# Designing a minibinder for a Pedobacter CHRD domain-containing protein

Target, a CHRD domain-containing protein from Pedobacter: MNLFTLKRHCLMPALALLFFSSCKKDTYTSDVFVKKQWKVDLSASKVLPAISGRTDHAVAMVYLMDNMEVHYDIYFDKALENNDAPGNAKIFLGTETTSGAVFIDLKTPAFNAERESSGSVPVDAATASKLQSEKIYLQISSAQQPNGLVRGQLN

Starting binder: MLEEQKRRFLQYLKQLQRRQQRLSAQQRRFLREKFFPFRDLFTRQEQRQYWPIYRQLRDGNFDVDVDLDFDDDDDFDDDDFDELFDFLFQQQ

Here is the predicted structure of the unmutated complex.
């Protein structure tokens, strides 16, 4: 019995198996919409305490979805200075002049060759409410600036 | 005019999806900076149509299924990618 003959006998069951195996790994659902979005300009000049000698800049789109997810799409608009490498992004509690606790760890995937990172994280109802009402900022670390390279206020 | 631009945007995304072709870096930057900050221009229905397709094309992750409630992509008869792209993504 050869492998080709076995494939022919499974054509109809293979279609049925595909139907039963429709438990998809991940799905981008159409049942959600954007409740609120932020375009955040992040700059090295806004990091606290101040860092010197850096002029790096990033742009982030942050979305609060009605399914209790935060989606993000982040990029650096130019190569990082000093041959630095971008790290993780986090949202913190705090004003333009303060530094506070981590509020949401975005767990950003590694930035690609175009200096981009995108993804999503779930949030609970209390966190979603605070996203819309609290003073919060976004900050991205780097290999050379593990405490923060660029920072921008959301609220 | 804006409704025509939105219709052509959705048509273009669906065609890239069929070809399993990721959005280019230039297209991704344009959408982030120029197109999506105007979410009030899109109805809930329109966002439901394009958002999941956009995410797939942005991420280049064609193993992820897109769950669409709508079966209306037959509204687009002809497709001129170069003209649509120039209008929506390069000329602004």
């Amino acid at each position: 019995m050869n492998l080709f003959t076995l494939k022919r006998h499974c054509l109809m069951p293979a279609l049925a198996l595909l139907f039963f195996s429709s438990c998809k790994k991940d799905t981008y659902t159409s049942d959600v919409f954007v409740k609120k979005q932020w375009k955040v300009d992040l700059s090295a000049s806004k990091v606290l305490p101040a860092i010197s000698g850096r002029t790096d800049h990033a742009v982030a789109m942050v979305y609060l979805m009605d399914n209790m997810e935060v989606h993000y799409d982040i990029y650096f608009d130019k190569a990082l200075e000093n041959n630095d490498a971008p790290g993780n992004a986090k949202i913190f509690l705090g004003t333009e002049t303060t530094s506070g606790a981590v509020f949401i760890d975005l767990k950003t995937p590694a930035f690609n060759a175009e200096r981009e990172s995108s993804g999503s994280v779930p949030v609970d109802a209390a966190t979603a409410s605070k996203l819309q009402s609290e003073k919060i900022y976004l900050q991205i670390s780097s290999a050379q600036q593990p405490n923060g390279l660029v920072r921008g206020q959301l609220n | 005019m804006l409704e025509e631009q939105k219709r052509r945007f959705l048509q273009y995304l669906k065609q890239l999806q069929r070809r399993q072709q990721r959005l280019s870096a230039q297209q991704r930057r344009f959408l982030r900076e120029k197109f999506f900050p105007f979410r009030d221009l899109f109805t809930r229905q329109e966002q439901r149509q394009y958002w999941p397709i956009y995410r797939q094309l942005r991420d280049g992750n064609f193993d992820v299924d897109v769950d669409l409630d709508f079966d209306d992509d037959d509204d687009f008869d002809d497709d001129d990618f170069d003209e649509l792209f120039d209008f929506l993504f390069q000329q602004q």

Nothing here was measured in a lab: every structure and outcome comes from a computer prediction.

1. In the starting binder, our first parent, helix 2 residue Phe36 grazes target Gln37 and Tyr63, while Arg39 rests against target Val34 and Gln37. Does F36V with R39Y damage the interface? Yes, predicted binding suffers greatly, and no reliable pose emerges. Valine may be too short to reach the target, though either change could be responsible.

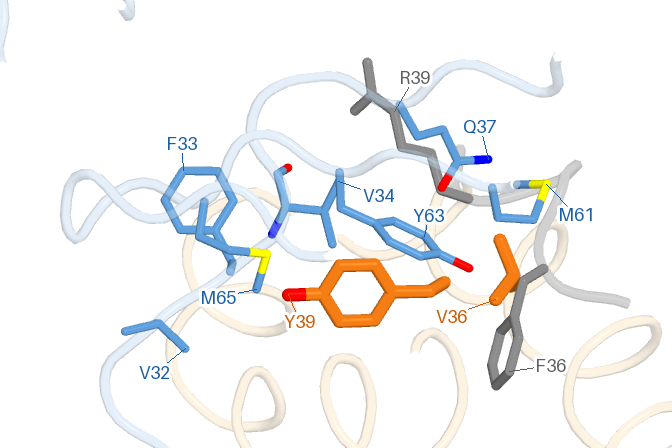
F36V and R39Y overlaid on the parent's pose near target Val34, Gln37 and Tyr63, with old side chains gray, new ones orange and target residues blue. Here and below, any dashes link polar atoms that lie close in one sampled model; only those that persist from model to model count as bonds in the text.

2. Binder Arg29 (helix 2) touches target Tyr75, near the like-charged target Arg115; binder Trp51 (helix 3) lies against target Tyr63 and Met65. What do R29H and W51F do to the interaction? They loosen it in the model, leaving the binder's placement uncertain. Smaller side chains may cover these surfaces less well.

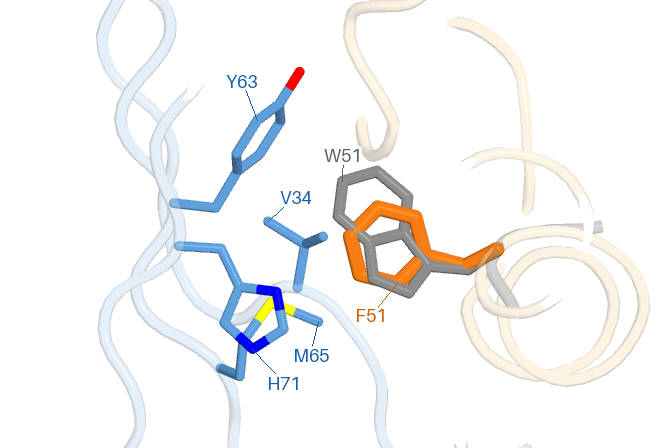
W51F overlaid on the parent's pose, beside target Val34, Tyr63, Met65 and His71.

3. Binder Phe36 and Arg39 both sit by target Gln37. Does a variant with F36R and R39Q outperform the parent? No, it is predicted to underperform, with no dependable pose. A charge at position 36 may be poorly suited to the neighboring ring of target Tyr63.

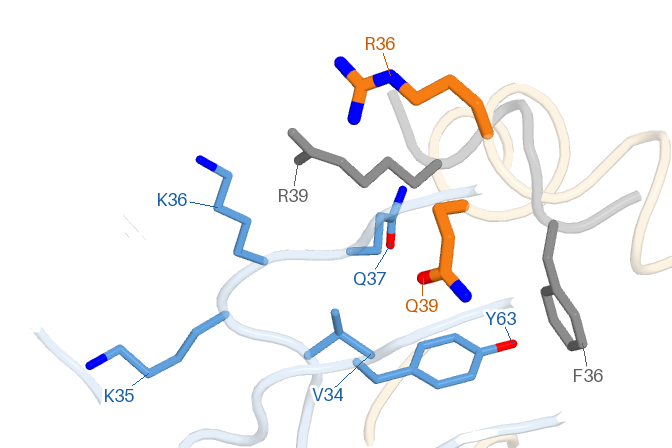
F36R and R39Q near target Val34, Gln37 and Tyr63.

4. Binder Pro52 (helix 3) nestles against target Tyr28, Thr29 and Ser30. Binder loop residue Asp65 touches target Lys24 and makes backbone hydrogen bonds with Asp26 and Tyr28. Do P52A and D65E help, hurt or leave things alone? They hurt predicted binding badly, and the model cannot place the binder reliably. Both changes may disturb the hold on this target loop.

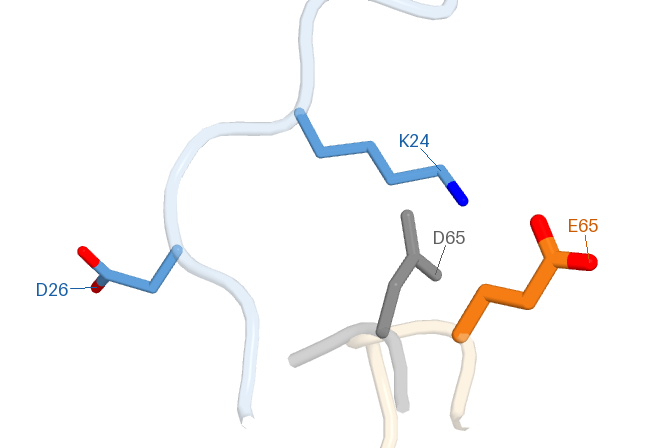
D65E overlaid on the parent's pose, beside target Lys24 and Asp26.

5. Binder Arg28 (helix 2) forms salt bridges with target Glu114 and Glu116, while Phe36 makes only light contact. True or false: R28M with F36Y binds about as well as the parent? False; predicted binding is far worse, with no trustworthy pose. Methionine cannot pair with acids, although tyrosine's added hydroxyl could also be costly.

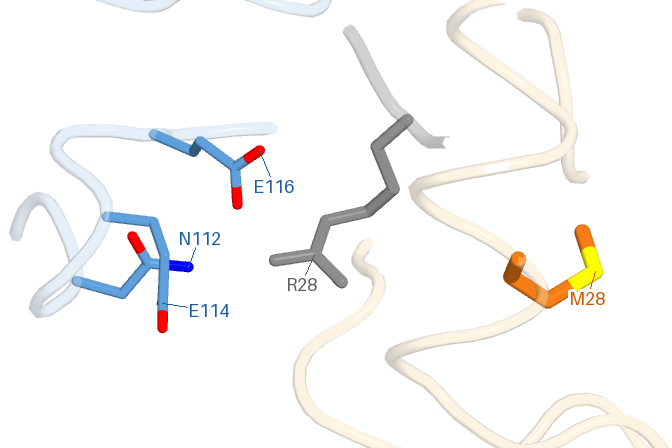
R28M overlaid on the parent's pose, near target Asn112, Glu114 and Glu116.

6. In binder helix 3, Arg44 leans on target Phe33 and Arg48 on target Ser30. Do R44H and R48L tend to improve or spoil binding? They tend to spoil it in the prediction, and the pose is unresolved. Histidine may lack the reach, or leucine may suit the polar serine poorly.

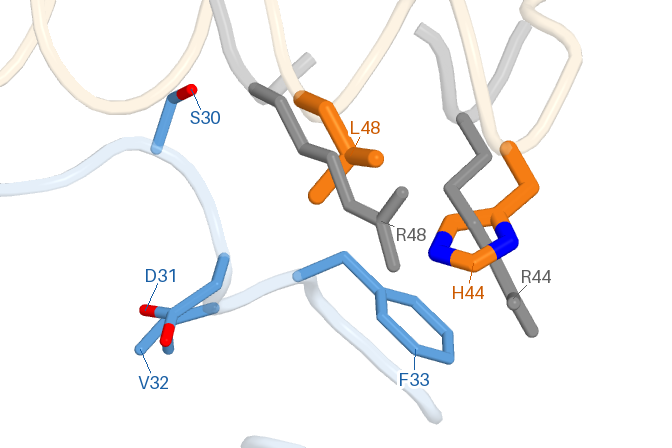
R44H and R48L beside target Ser30, Asp31, Val32 and Phe33.

7. Binder Trp51 covers target Tyr63 and Met65, and binder loop residue Val64 meets target Asp26, Thr27 and Tyr28. Does W51F with V64G harm the interface? Yes, binding likely suffers. In a shifted pose, Phe51 keeps both partners, but Gly64 only brushes Asp26. Losing valine's side chain is a plausible cause, though the smaller ring may contribute.

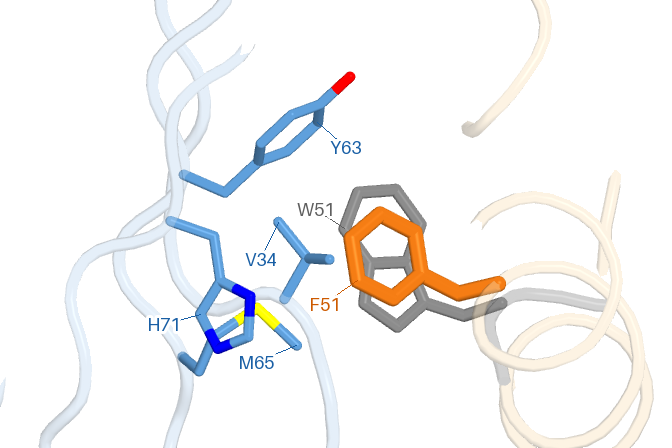
W51F among target Val34, Tyr63, Met65 and His71.

8. Binder Arg28 pairs with target Glu114 and Glu116, and binder loop residue Asn61 skims target Tyr28. How do R28N and N61L affect the interaction? They weaken it computationally, and no firm pose is found. Asparagine, like methionine earlier, cannot supply the positive charge, which may explain the loss.

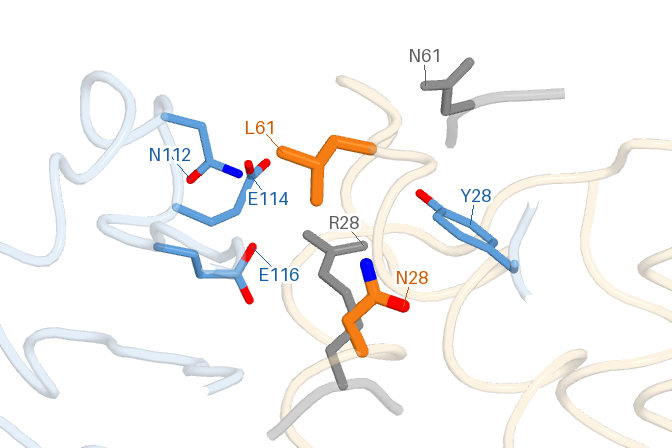
R28N and N61L overlaid on the parent's pose, near target Tyr28, Glu114 and Glu116.

9. Binder Pro52 and Asp65 both contact the target loop around Tyr28. Does P52V with D65E beat the parent? No, its predicted binding is weaker. The pose moves, and both new residues scarcely reach that loop, whose loss probably matters. Binder Phe36 gains packing against target Gln37, Lys39 and Met61, but binder Arg32 loses its salt bridge to target Asp73.

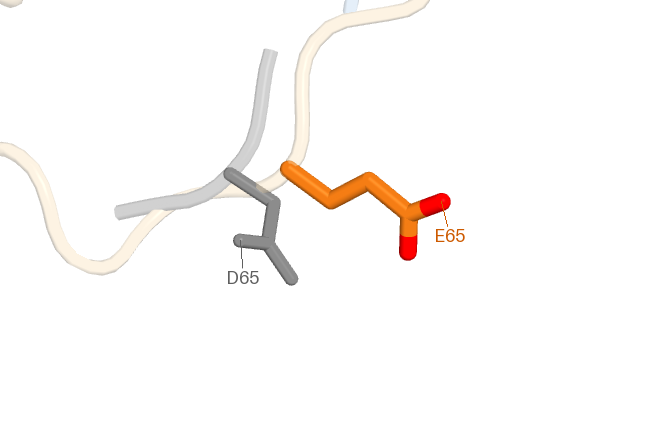
D65E, with the parent laid onto the new pose and no target residue close enough to draw.

10. Binder Glu33 (helix 2) hydrogen-bonds to target Tyr75, while Asp65 bonds to the target's backbone. Are E33N and D65I helpful, harmful or neutral? Very harmful, the model predicts, and it offers no credible pose. Asparagine may fall short of the tyrosine, and branched isoleucine may reshape the binder loop.

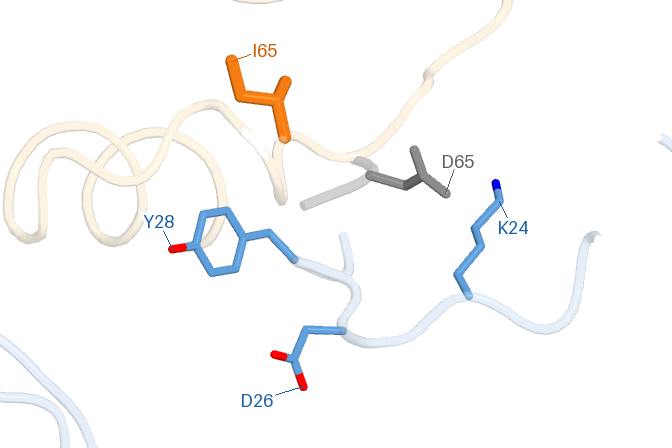
D65I overlaid on the parent's pose, near target Lys24, Asp26 and Tyr28.

11. Binder Arg28 bridges to target Glu114 and Glu116; binder loop residue Asp69 has no lasting target contact. Is it true that R28S with D69Y matches the parent? No, it is expected to bind far worse, and its placement is unclear. Removing this charge again accompanies a loss, though never as a lone change.

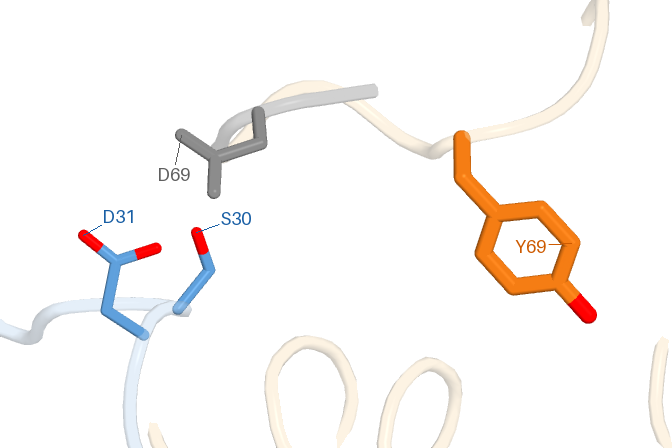
D69Y overlaid on the parent's pose, near target Ser30 and Asp31.

12. Binder Asp40 (helix 2) has no regular partner, and Arg48 touches target Ser30. Do D40E and R48Q improve binding or spoil it? They greatly improve predicted binding, and this variant becomes the parent. Glu40 hydrogen-bonds to target Gln37, probably thanks to its extra length, while Gln48 stays against Ser30. The pose shifts, bringing binder Phe36 onto target Gln37, Lys39 and Met61. Variant 9 gained that packing too, so it alone seems insufficient. Neither change can take sole credit.

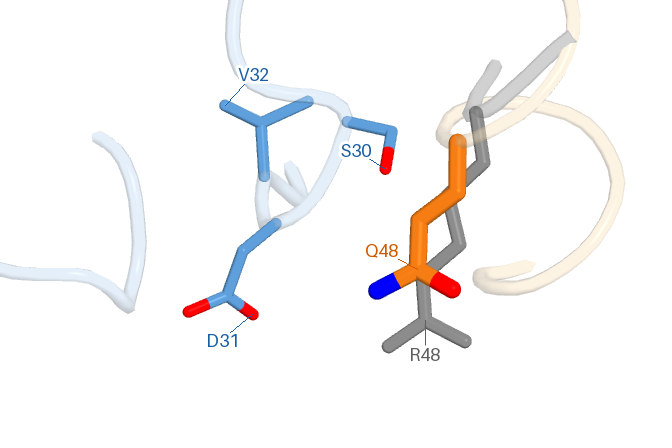
R48Q beside target Ser30, Asp31 and Val32.

13. Binder Arg28 still pairs with the target glutamates. Binder Phe36 now packs against target Gln37, Trp38, Lys39, Met61 and Tyr63, with a backbone hydrogen bond to Gln37. Does R28N with F36M damage the interface? Yes, predicted binding drops sharply, without a reliable pose. Flexible methionine may fill this site less well than a flat ring, and the charge at 28 is also gone.

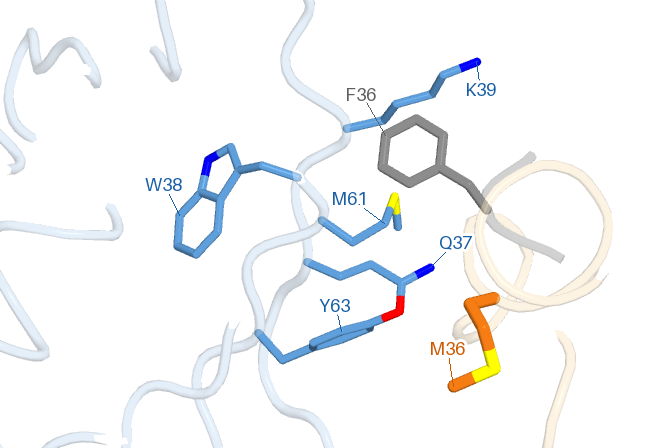
F36M among target Gln37, Trp38, Lys39, Met61 and Tyr63.

14. Binder Arg39 lies against target Val34 and Tyr63, while Phe85 (helix 4) makes no steady contact. What do R39S and F85Y do to the interaction? Nothing notable; predicted binding holds, and the parent is kept. Ser39 hydrogen-bonds to target Gln37, perhaps offsetting the lost packing, and Tyr85 finds no partner. Binder Arg28 also loses its bridge to target Glu114, suggesting that this pairing is dispensable here.

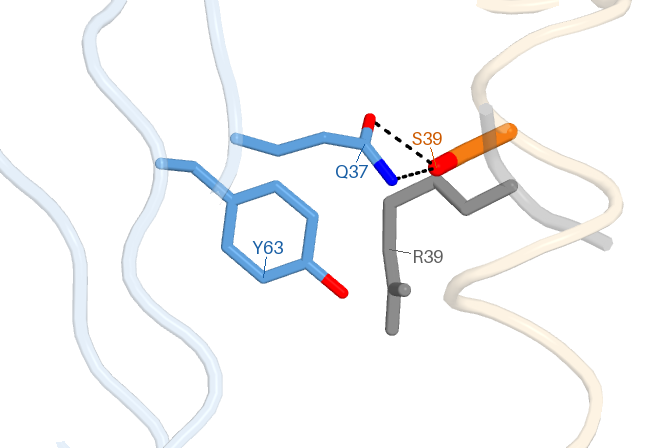
R39S near target Gln37 and Tyr63, with the parent laid onto the new pose.

15. Binder Glu40 hydrogen-bonds to target Gln37, and binder loop residue Val66 has no stable contact. Does E40I with V66F outdo the parent? No, it falls far behind in the prediction. Neither new residue engages the target, and the shifted pose separates binder Pro52 from target Tyr28. Isoleucine's side chain cannot hydrogen-bond, a likely part of the cost.

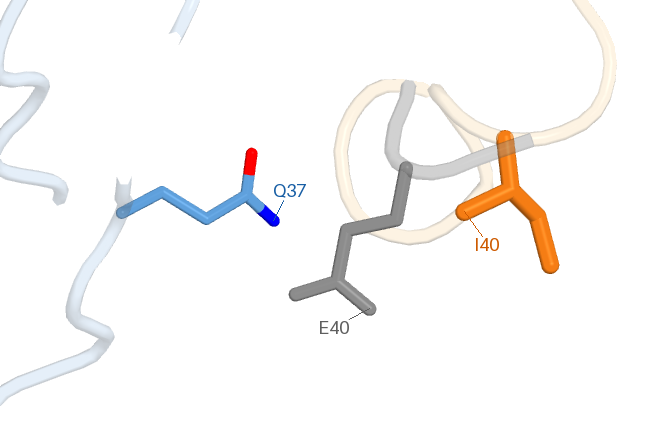
E40I near target Gln37.

16. In binder helix 3, Gln56 rests on target Tyr28 and Asp59 hydrogen-bonds to it. Do Q56E and D59N help, hurt or make no difference? They hurt modelled binding. The binder shifts, Glu56 loses contact, and Asn59 merely grazes target Ser118. Binder Arg55 also leaves Tyr28, so moving the negative charge may loosen the hold on that ring.

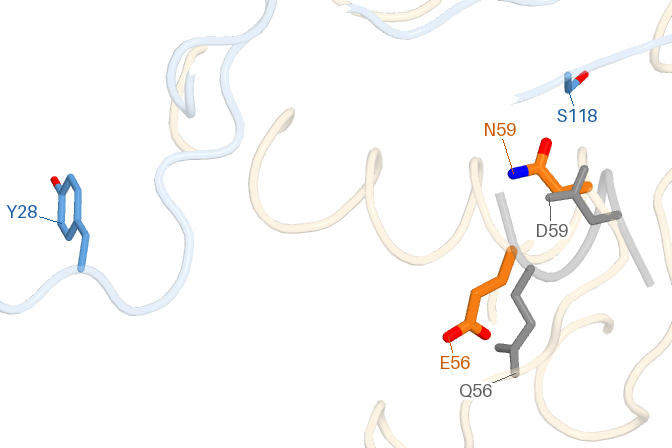
Q56E and D59N with target Tyr28 and Ser118.

17. Binder Phe36 occupies the site between target Gln37, Met61 and Tyr63, while Val64 no longer contacts the target consistently. True or false: F36W with V64F binds about like the parent? False; predicted binding is much poorer, and the pose is undetermined. Tryptophan may overfill a site that suits phenylalanine, or Phe64 may disturb the binder loop.

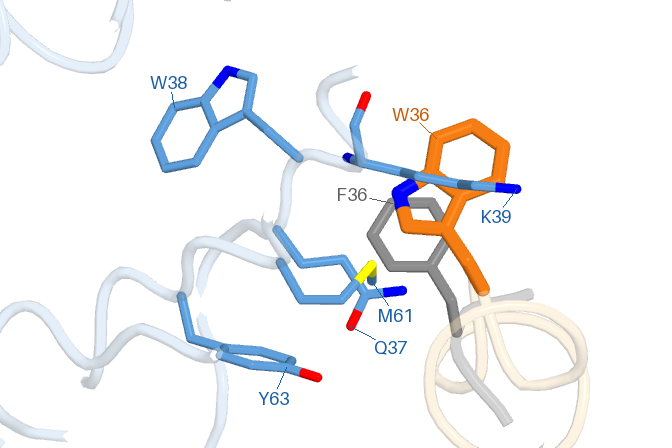
F36W among target Gln37, Trp38, Lys39, Met61 and Tyr63.

18. Binder loop residue Ser24 has no steady partner, and Pro37 (helix 2) only brushes target Gln37. Do S24N and P37D tend to improve or spoil binding? They tend to improve it in the prediction, and both are kept. Neither new residue holds a target contact, though binder Arg29 regains target Tyr75 and binder Trp51 picks up target Val34. The contacts do not clearly explain the gain; removing proline may steady the helix.

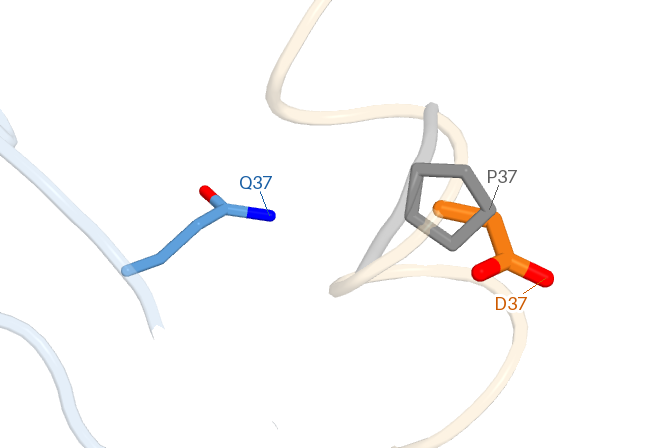
P37D near target Gln37.

The best design carries S24N, P37D, D40E and R48Q, and is predicted to bind far better than the start, with a confidently modelled interface.

Final binder: MLEEQKRRFLQYLKQLQRRQQRLNAQQRRFLREKFFDFRELFTRQEQQQYWPIYRQLRDGNFDVDVDLDFDDDDDFDDDDFDELFDFLFQQQ

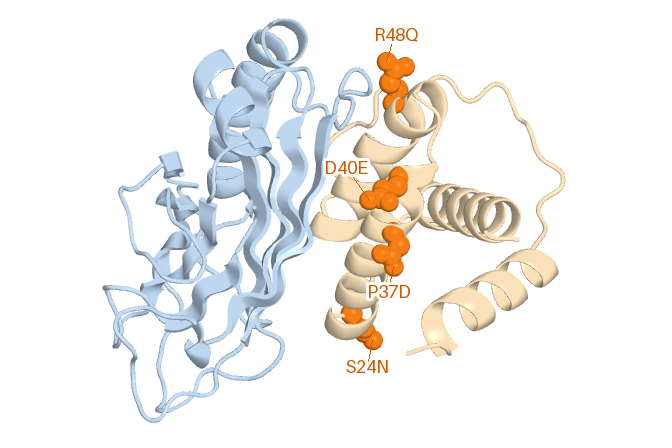
The final complex, with the target pale blue, the binder pale orange and side chains that differ from the start as orange spheres.

What does this target want? The predictions favor two aromatic anchors on the binder: Phe36 against the target strands at Gln37, Trp38, Lys39, Met61 and Tyr63, and Trp51 against target Val34, Tyr63, Met65 and His71. Around them, binder Pro52 and Gln48 meet the target's Tyr28–Ser30 loop, Arg32 pairs with target Glu116, and Glu33 and Tyr54 hydrogen-bond to target Tyr75 and Asp73.

They also favor glutamate at binder position 40 together with glutamine at 48, and asparagine at 24 with aspartate at 37. Position 39 tolerates a small polar residue. Arg28 and Glu40 look worth keeping, although their earlier bonds are not among the final design's contacts.

The predictions discourage replacing Phe36, shrinking Trp51, neutralizing Arg28, putting isoleucine at 40, or disturbing the binder residues that meet the target loop around Tyr28. Every variant combined two changes, so these single-position preferences remain inferences.